The target was a DUF2849 domain-containing protein from Alphaproteobacteria.

Target sequence: MVVKVLTANRLIDGQAVWLGADGSWQETINGALVARHAEAVSALEDAGKVAAKANLVVDVNLIDVEERDEGLYPIRLRERIRLSGPTIITLGQSFLKQAS

Starting binder sequence: GIEVEDLEIFIKYIFDEDFEDPREIYFLTKAFINEVKKLINKDLSKEEKKKLKVYIIIMIRDLKTYIKFEPEFKDEVKENIEELEKLLKENKF

The predicted pose of the binder on its target:
Amino acid sequence: MVVKVLTANRLIDGQAVWLGADGSWQETINGALVARHAEAVSALEDAGKVAAKANLVVDVNLIDVEERDEGLYPIRLRERIRLSGPTIITLGQSFLKQAS
Amino acid sequence: GIEVEDLEIFIKYIFDEDFEDPREIYFLTKAFINEVKKLINKDLSKEEKKKLKVYIIIMIRDLKTYIKFEPEFKDEVKENIEELEKLLKENKF
């Protein structure tokens, strides 16, 4: 079954995030609020617009995911890339190794 | 030229699954880099500088992740990653 979640990148550091049920941005898709119905989808859209206008996040996207046994699987390649990318901590460690 | 916010279009669509030739990712990344270079030379607000910086960071992050999926294009993509990293180092945002 295909459902929707809201994703973005945090403006302050570029970290990939997913909007959780408590209204906070989670650094894993596992904490994402899953919208299964039109009213929940509309609520995610509105939350994304508000967060983008407040300059909390950029690249806000309401995305299609499949519910699988191993977790949420984004349908579009770009969103699998966003999901699978290094954390900001991991990216910083790689940069330090290159600076030697 | 484009506005800083328009760089998001590259970020959203650079990994279009409908591309038959993966060299499209290379050329779109080059176009992104060229637009970043033009924007760096503009008189940007503090907010625009923050967005420009984070769009560069996101592109680097996404390209590094992409080459884990598609290692055969590693050399071409690494050139673009290195250029983006250089832009971050050489400019104050």

Every structure and binding outcome here came from computation, and none was measured in the lab.

The first mutant, E17D/D62E, showed a steep decline in predicted affinity from the starting design. The binder's loop residue E17 had rested against the target's R76 and L77, hydrogen bonding to the L77 backbone and forming a salt bridge with R80. D62, on the binder's third helix, had paired with the target's R78 and leaned on I81. The mutations kept the charges and changed only side-chain length, yet the mutant could not be placed reliably on the target. The starting sequence remained the working design.

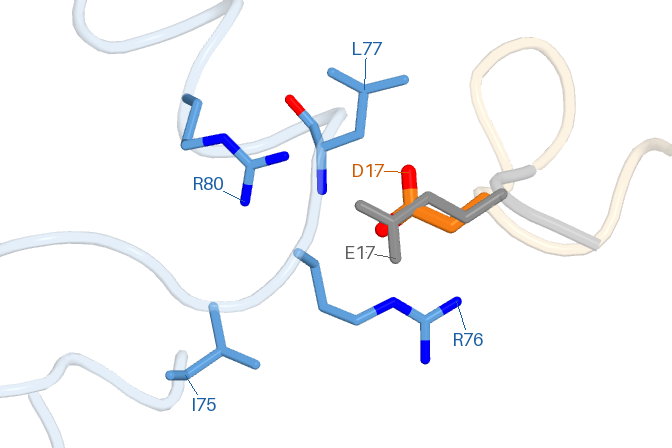
E17D laid onto the earlier pose near the target's R76, L77 and R80, with the old side chain gray, the new one orange and target residues blue. Dashes in these pictures mark polar contacts in a single prediction; the text counts only contacts that most of the models share.

Honestly, I57L looked like a big step backward in predicted binding. On the binder's third helix, I57 had only grazed the target's D13. Leucine reached the target's hydrophobic L91 and F95, and the binder's K51 picked up L11. Those additions sound helpful, so the contacts did not explain the loss.

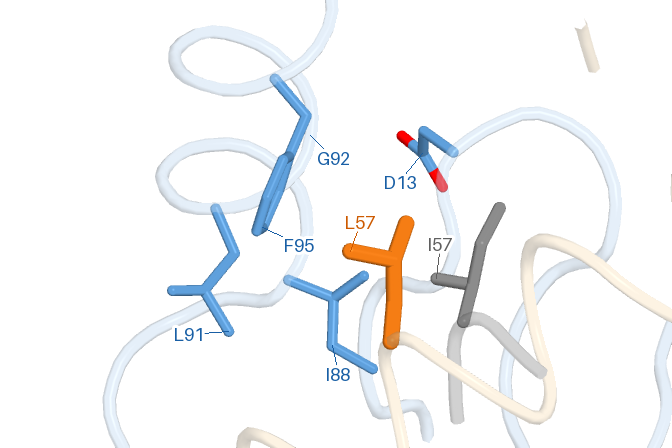
I57L with the target's D13, L91 and F95.

When it came to E17D alone, predicted binding stayed about where it was. The shorter aspartate gave up the salt bridge to the target's R80 but held on to R76 and L77, including the backbone hydrogen bond. Elsewhere, the binder's E47 stopped packing against the target's N55. The R80 bridge seemed dispensable, and the working design kept E17.

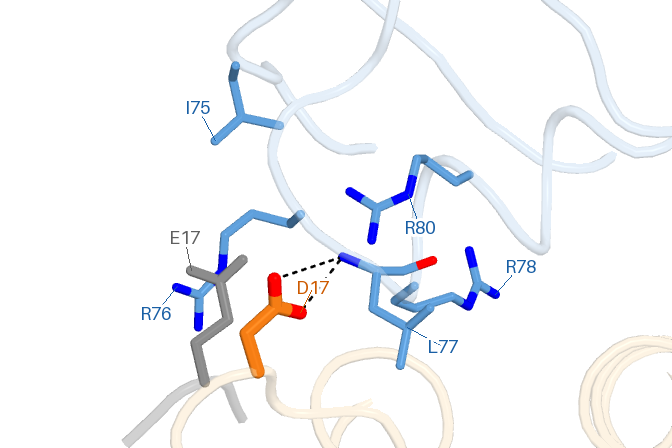
E17D beside the target's R76, L77 and R80.

For D62E alone, the affinity prediction was a sharp decline. Aspartate's contacts with the target's R78 and I81 gave way to a complex with no dependable arrangement. This mutation was enough to account for the first mutant's drop, perhaps because the extra methylene put the carboxylate in an awkward spot.

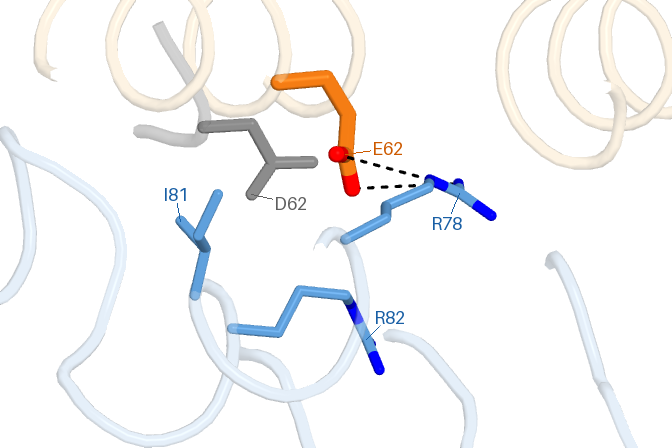
D62E among the target's R78, I81 and R82.

The K50Q/D62E mutant looked like a major setback in modelled binding, with no trustworthy placement on the target. The binder's K50, also on the third helix, had merely brushed the target's L11. Since D62E was already so damaging alone, the result said little about glutamine.

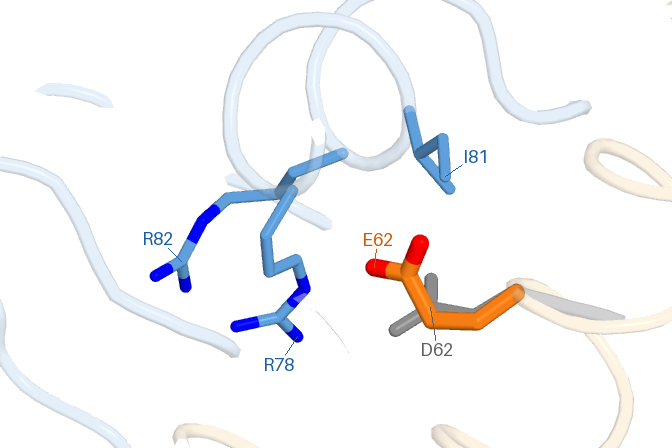
D62E from the double mutant, laid onto the earlier pose by the target's R78, I81 and R82.

Now, with F69M, predicted binding got better. Farther along the binder's third helix, phenylalanine had lain against the target's I81 and S84, while methionine touched only I81. A flexible hydrophobic chain may have fitted that helical surface more comfortably than a rigid ring, though the contacts alone did not show why. F69M joined the working design.

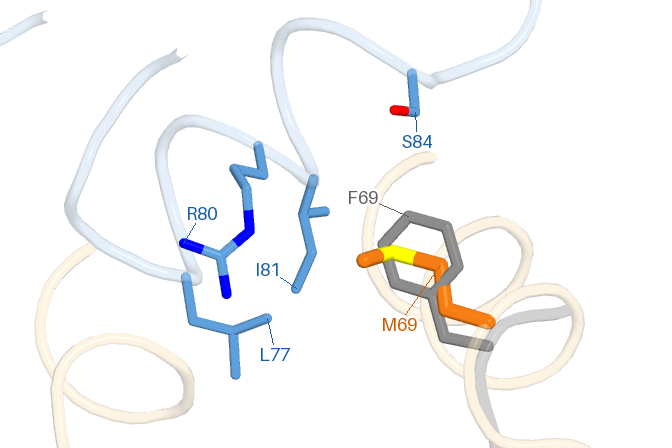
F69M near the target's I81 and S84.

The affinity forecast for E47D/Y55E was a large decline from the new working design. On the binder's third helix, E47 had packed against and hydrogen bonded to the target's N55, and Y55 had covered the target's V58. The mutant had no credible pose. Putting a charge beside valine, near the target's acidic D59, was a plausible cause, but shortening E47 could also have contributed.

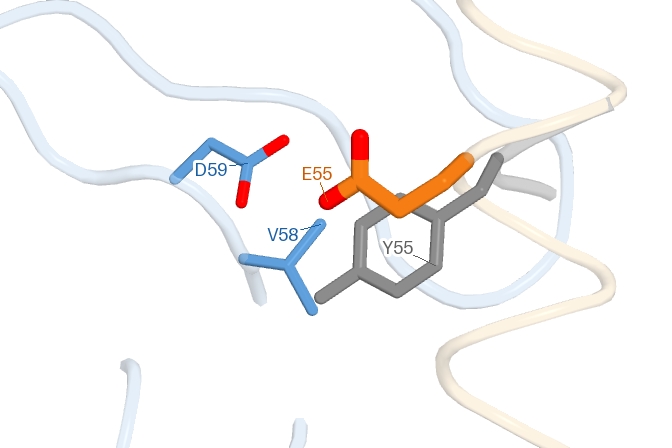
Y55E next to the target's V58 and D59.

Frankly, E8R/D62A looked like a long step backward in predicted binding. E8, on the binder's first helix, had hydrogen bonded to the backbone of the target's D59 despite their like charges. Arginine might have relieved that repulsion, but alanine at 62 removed the partner for the target's R78. With no convincing complex to inspect, their effects could not be separated.

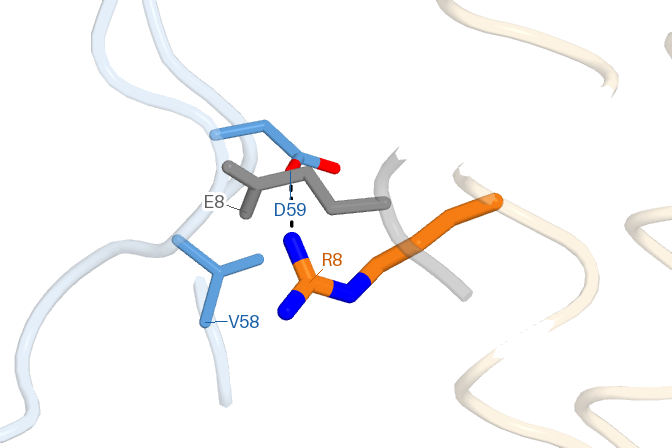
E8R beside the target's V58 and D59.

As for K64R, computed binding stayed much the same. Lysine and arginine at this spot on the binder's third helix each only skimmed the target's L91. Trading one long, positive side chain for another at the rim apparently mattered little, and K64 was retained.

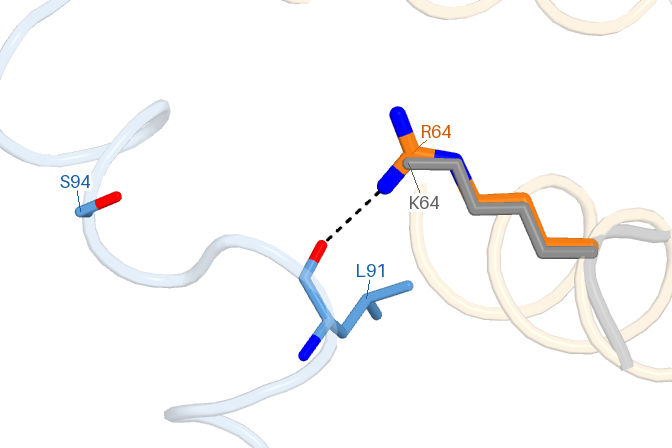
K64R near the target's L91 and S94.

Predicted affinity for V54A showed a decline from the working design. Valine, on the binder's third helix, had nestled against the target's L11 and V58, whereas alanine reached only L11. The smaller side chain probably left this hydrophobic patch less well filled, so valine stayed.

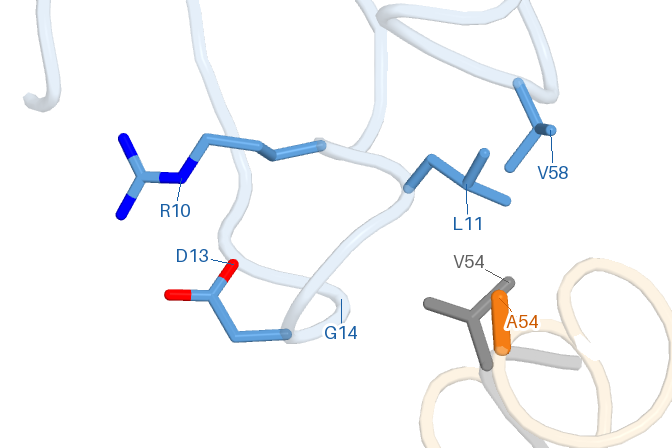
V54A with the target's L11 and V58.

The I58R/K89V mutant looked like a severe setback in predicted binding, and its position on the target was uncertain. The binder's I58 had sat against N9 on a target strand, and K89, on the binder's fourth helix, against the target's A99. A long, charged arginine may not have fitted where isoleucine did, but neither mutation was tested alone.

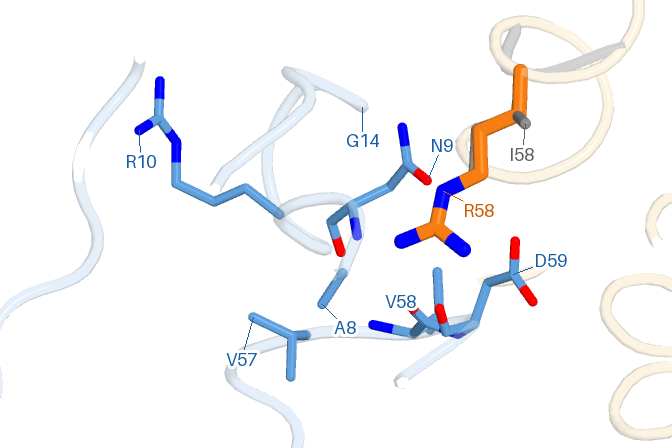
I58R laid onto the earlier pose near the target's N9, R10 and V58.

When it came to K50E, modelled binding held roughly steady. Glutamate, like lysine, made only glancing contact with the target's L11. Reversing the charge to so little effect suggested that this binder position mostly faced solvent. The mutation was not kept.

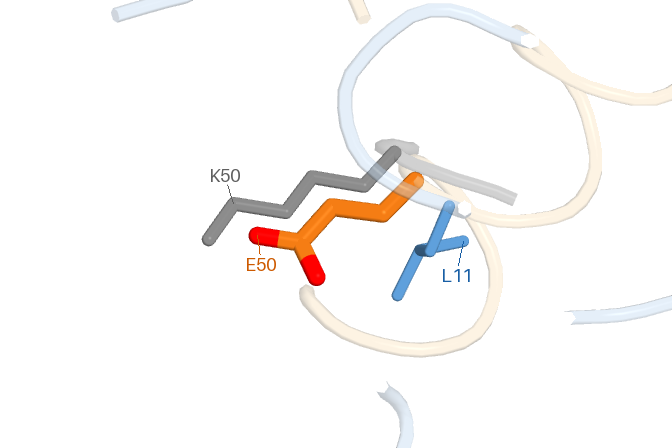
K50E beside the target's L11.

For E17D/E47I, the affinity prediction was an improvement over the working design. In that design's model, the binder's E17 had no consistent target contact, while D17 settled against the target's R76 and L77 and hydrogen bonded to the L77 backbone. At binder position 47, isoleucine lost the hydrogen bond to the target's N55 but still packed against it. E17D had been neutral earlier, which hinted at I47 without settling the matter. Both mutations entered the working design alongside F69M.

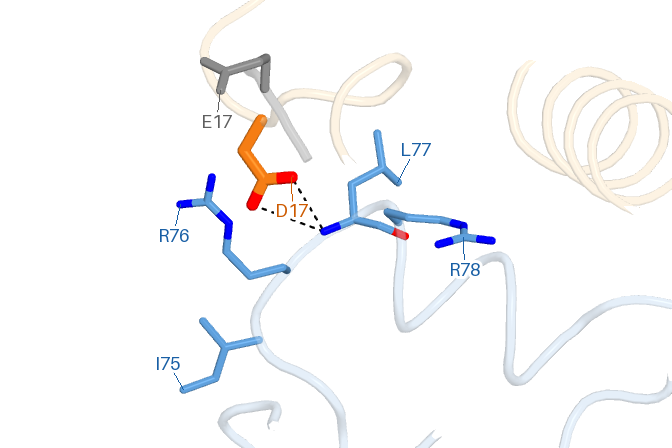
E17D by the target's R76, L77 and R78, with the old binder laid onto the new pose.

Honestly, K50Y/M69I looked like a step backward in predicted binding. Tyrosine turned a faint contact into packing on the target's L11 and I12, with a hydrogen bond to the I12 backbone. Isoleucine, however, hardly reached the target's I81, where methionine had rested. The binder's K51 also lost L11, and its R61 lost hydrogen bonds to the backbone of the target's R82 and G85. These losses may have outweighed the gains, though neither mutation could be singled out.

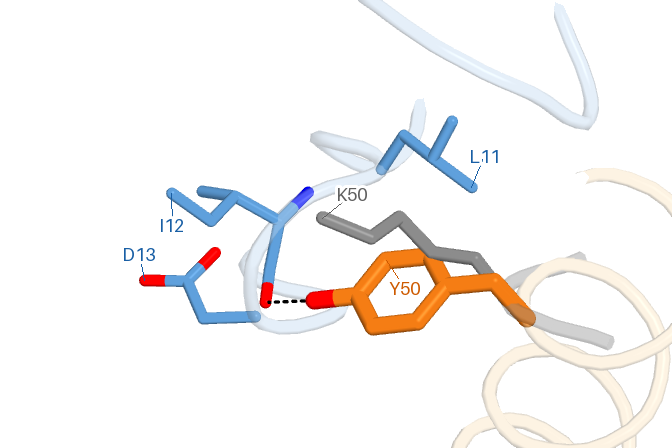
K50Y with the target's L11, I12 and D13.

Now, with I47K/T65Y, predicted binding got much worse, and no reliable pose emerged. The binder's I47 had lain against the target's N55, while T65, on the same helix, had tucked against I81, S84 and G85. A tyrosine ring may have been too bulky for that close approach, although the new charge at 47 could have shared the blame.

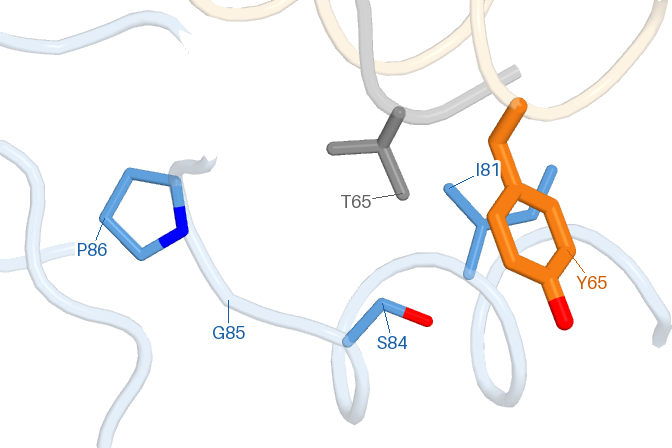
T65Y among the target's I81, S84 and G85.

Computed affinity for E8P/F15L showed a steep decline. Proline still touched the target's D59 but lost the backbone hydrogen bond, and it may have distorted the binder's first helix. The binder's K12 lost its salt bridge to D59 and its hydrogen bond to the backbone of the target's V60. In the binder's loop, leucine kept F15's contacts with the target's R78 and I81 but missed L77, and D17 left R76. New contacts from the binder's D16 and R61 evidently did not compensate.

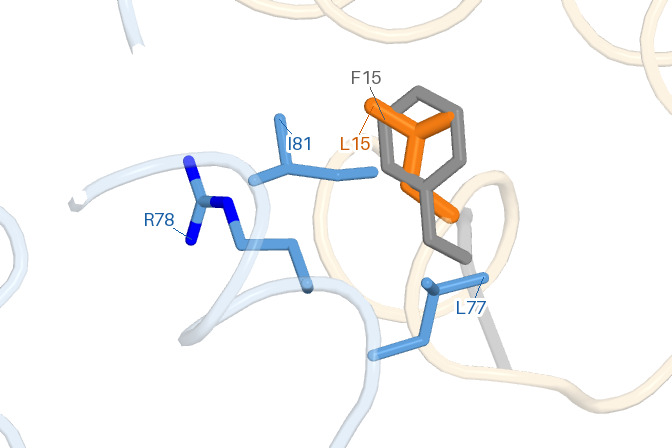
F15L against the target's L77, R78 and I81.

All told, D62R/M69Y looked like a wash in predicted binding, though the binder shifted on the target. Arginine gave up the R78 salt bridge for one with the target's D59, hydrogen bonded to N9, and packed against I81 and the like-charged R82. Tyrosine at 69 touched the target's L96 instead of I81. The binder's D16 took over pairing with R78, while its F15 and D17 lost packing on L77. An acid at 62 was thus not essential in this alternative arrangement, but the working design stayed unchanged.

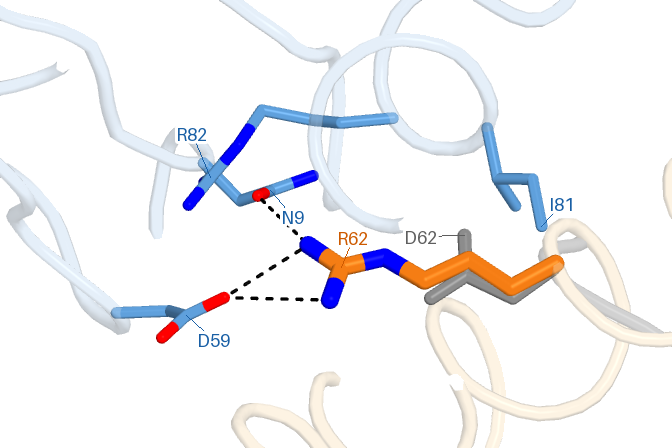
D62R with the target's N9, D59, I81 and R82, the old binder laid onto the new pose.

When it came to D62E in the updated working design, predicted binding got far worse. Glutamate kept the salt bridge to the target's R78 but lost aspartate's packing on R78 and I81. The binder shifted, pulling its F15 and D17 off the target's L77, despite new hydrogen bonds to the target's N61 and G14. Keeping that bridge with a longer side chain may have forced the surrounding interface out of alignment.

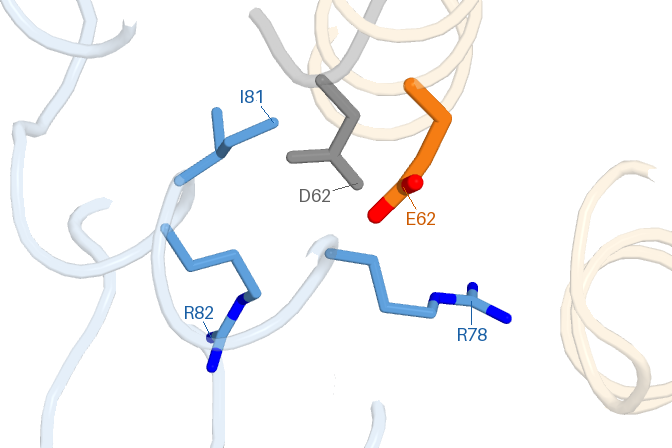
D62E beside the target's R78, I81 and R82.

The affinity prediction for D17E showed no real departure from the working design, which kept D17. Glutamate preserved the contacts with the target's R76 and L77 and restored the R80 salt bridge, again to little effect. Because undoing E17D cost so little, the earlier gain most likely came from E47I, though its contacts did not reveal why.

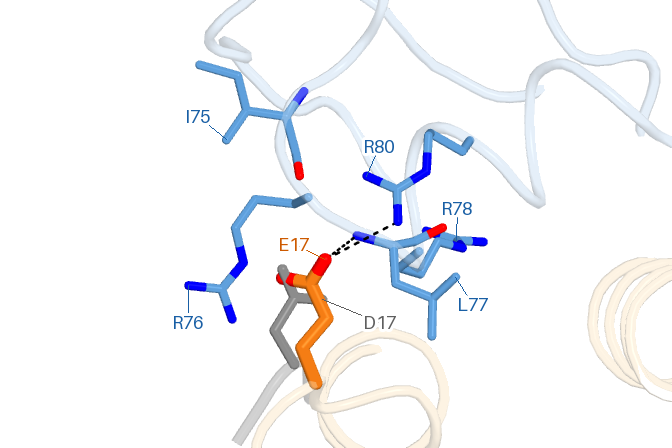
D17E near the target's R76, L77 and R80.

The best design overall carried E17D/E47I/F69M. It had a confidently modelled interface and was predicted to bind far better than the starting design.

Final binder sequence: GIEVEDLEIFIKYIFDDDFEDPREIYFLTKAFINEVKKLINKDLSKIEKKKLKVYIIIMIRDLKTYIKMEPEFKDEVKENIEELEKLLKENKF

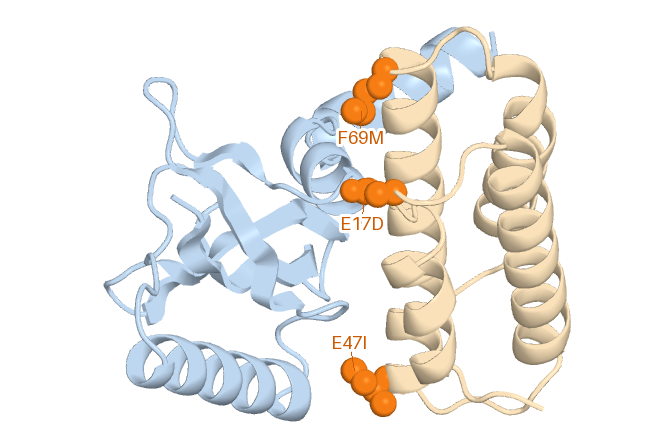
The final complex, with the target pale blue, the binder pale orange and the side chains that differ from the start as orange spheres.

The predictions favored a binder that fitted closely around the target's I81, which met the binder's F15, D62, T65, Y66 and M69. In this pose, position 62 did best as a short aspartate paired with the target's R78, and position 69 as a flexible methionine. At the other end of the binder's third helix, they favored isoleucine at 47 against the target's N55 and valine over alanine at 54 against L11.

The best design also kept E8 and K12 at the target's D59 and V60, Y55 on V58, I58 on N9, and R61 hydrogen bonded to the target backbone at R82, G85 and P86. These were not tested individually. Binder position 17 accepted either acid, 50 either charge, and 64 lysine or arginine.

The clearest mutations to avoid were D62E, I57L and, less severely, V54A. Charges at 55 or 58, a bulky ring at 65, and proline at 8 or leucine at 15 were suspect, but appeared only in double mutants. Throughout, the predictions rewarded side chains of suitable size and shape more reliably than added contacts or salt bridges.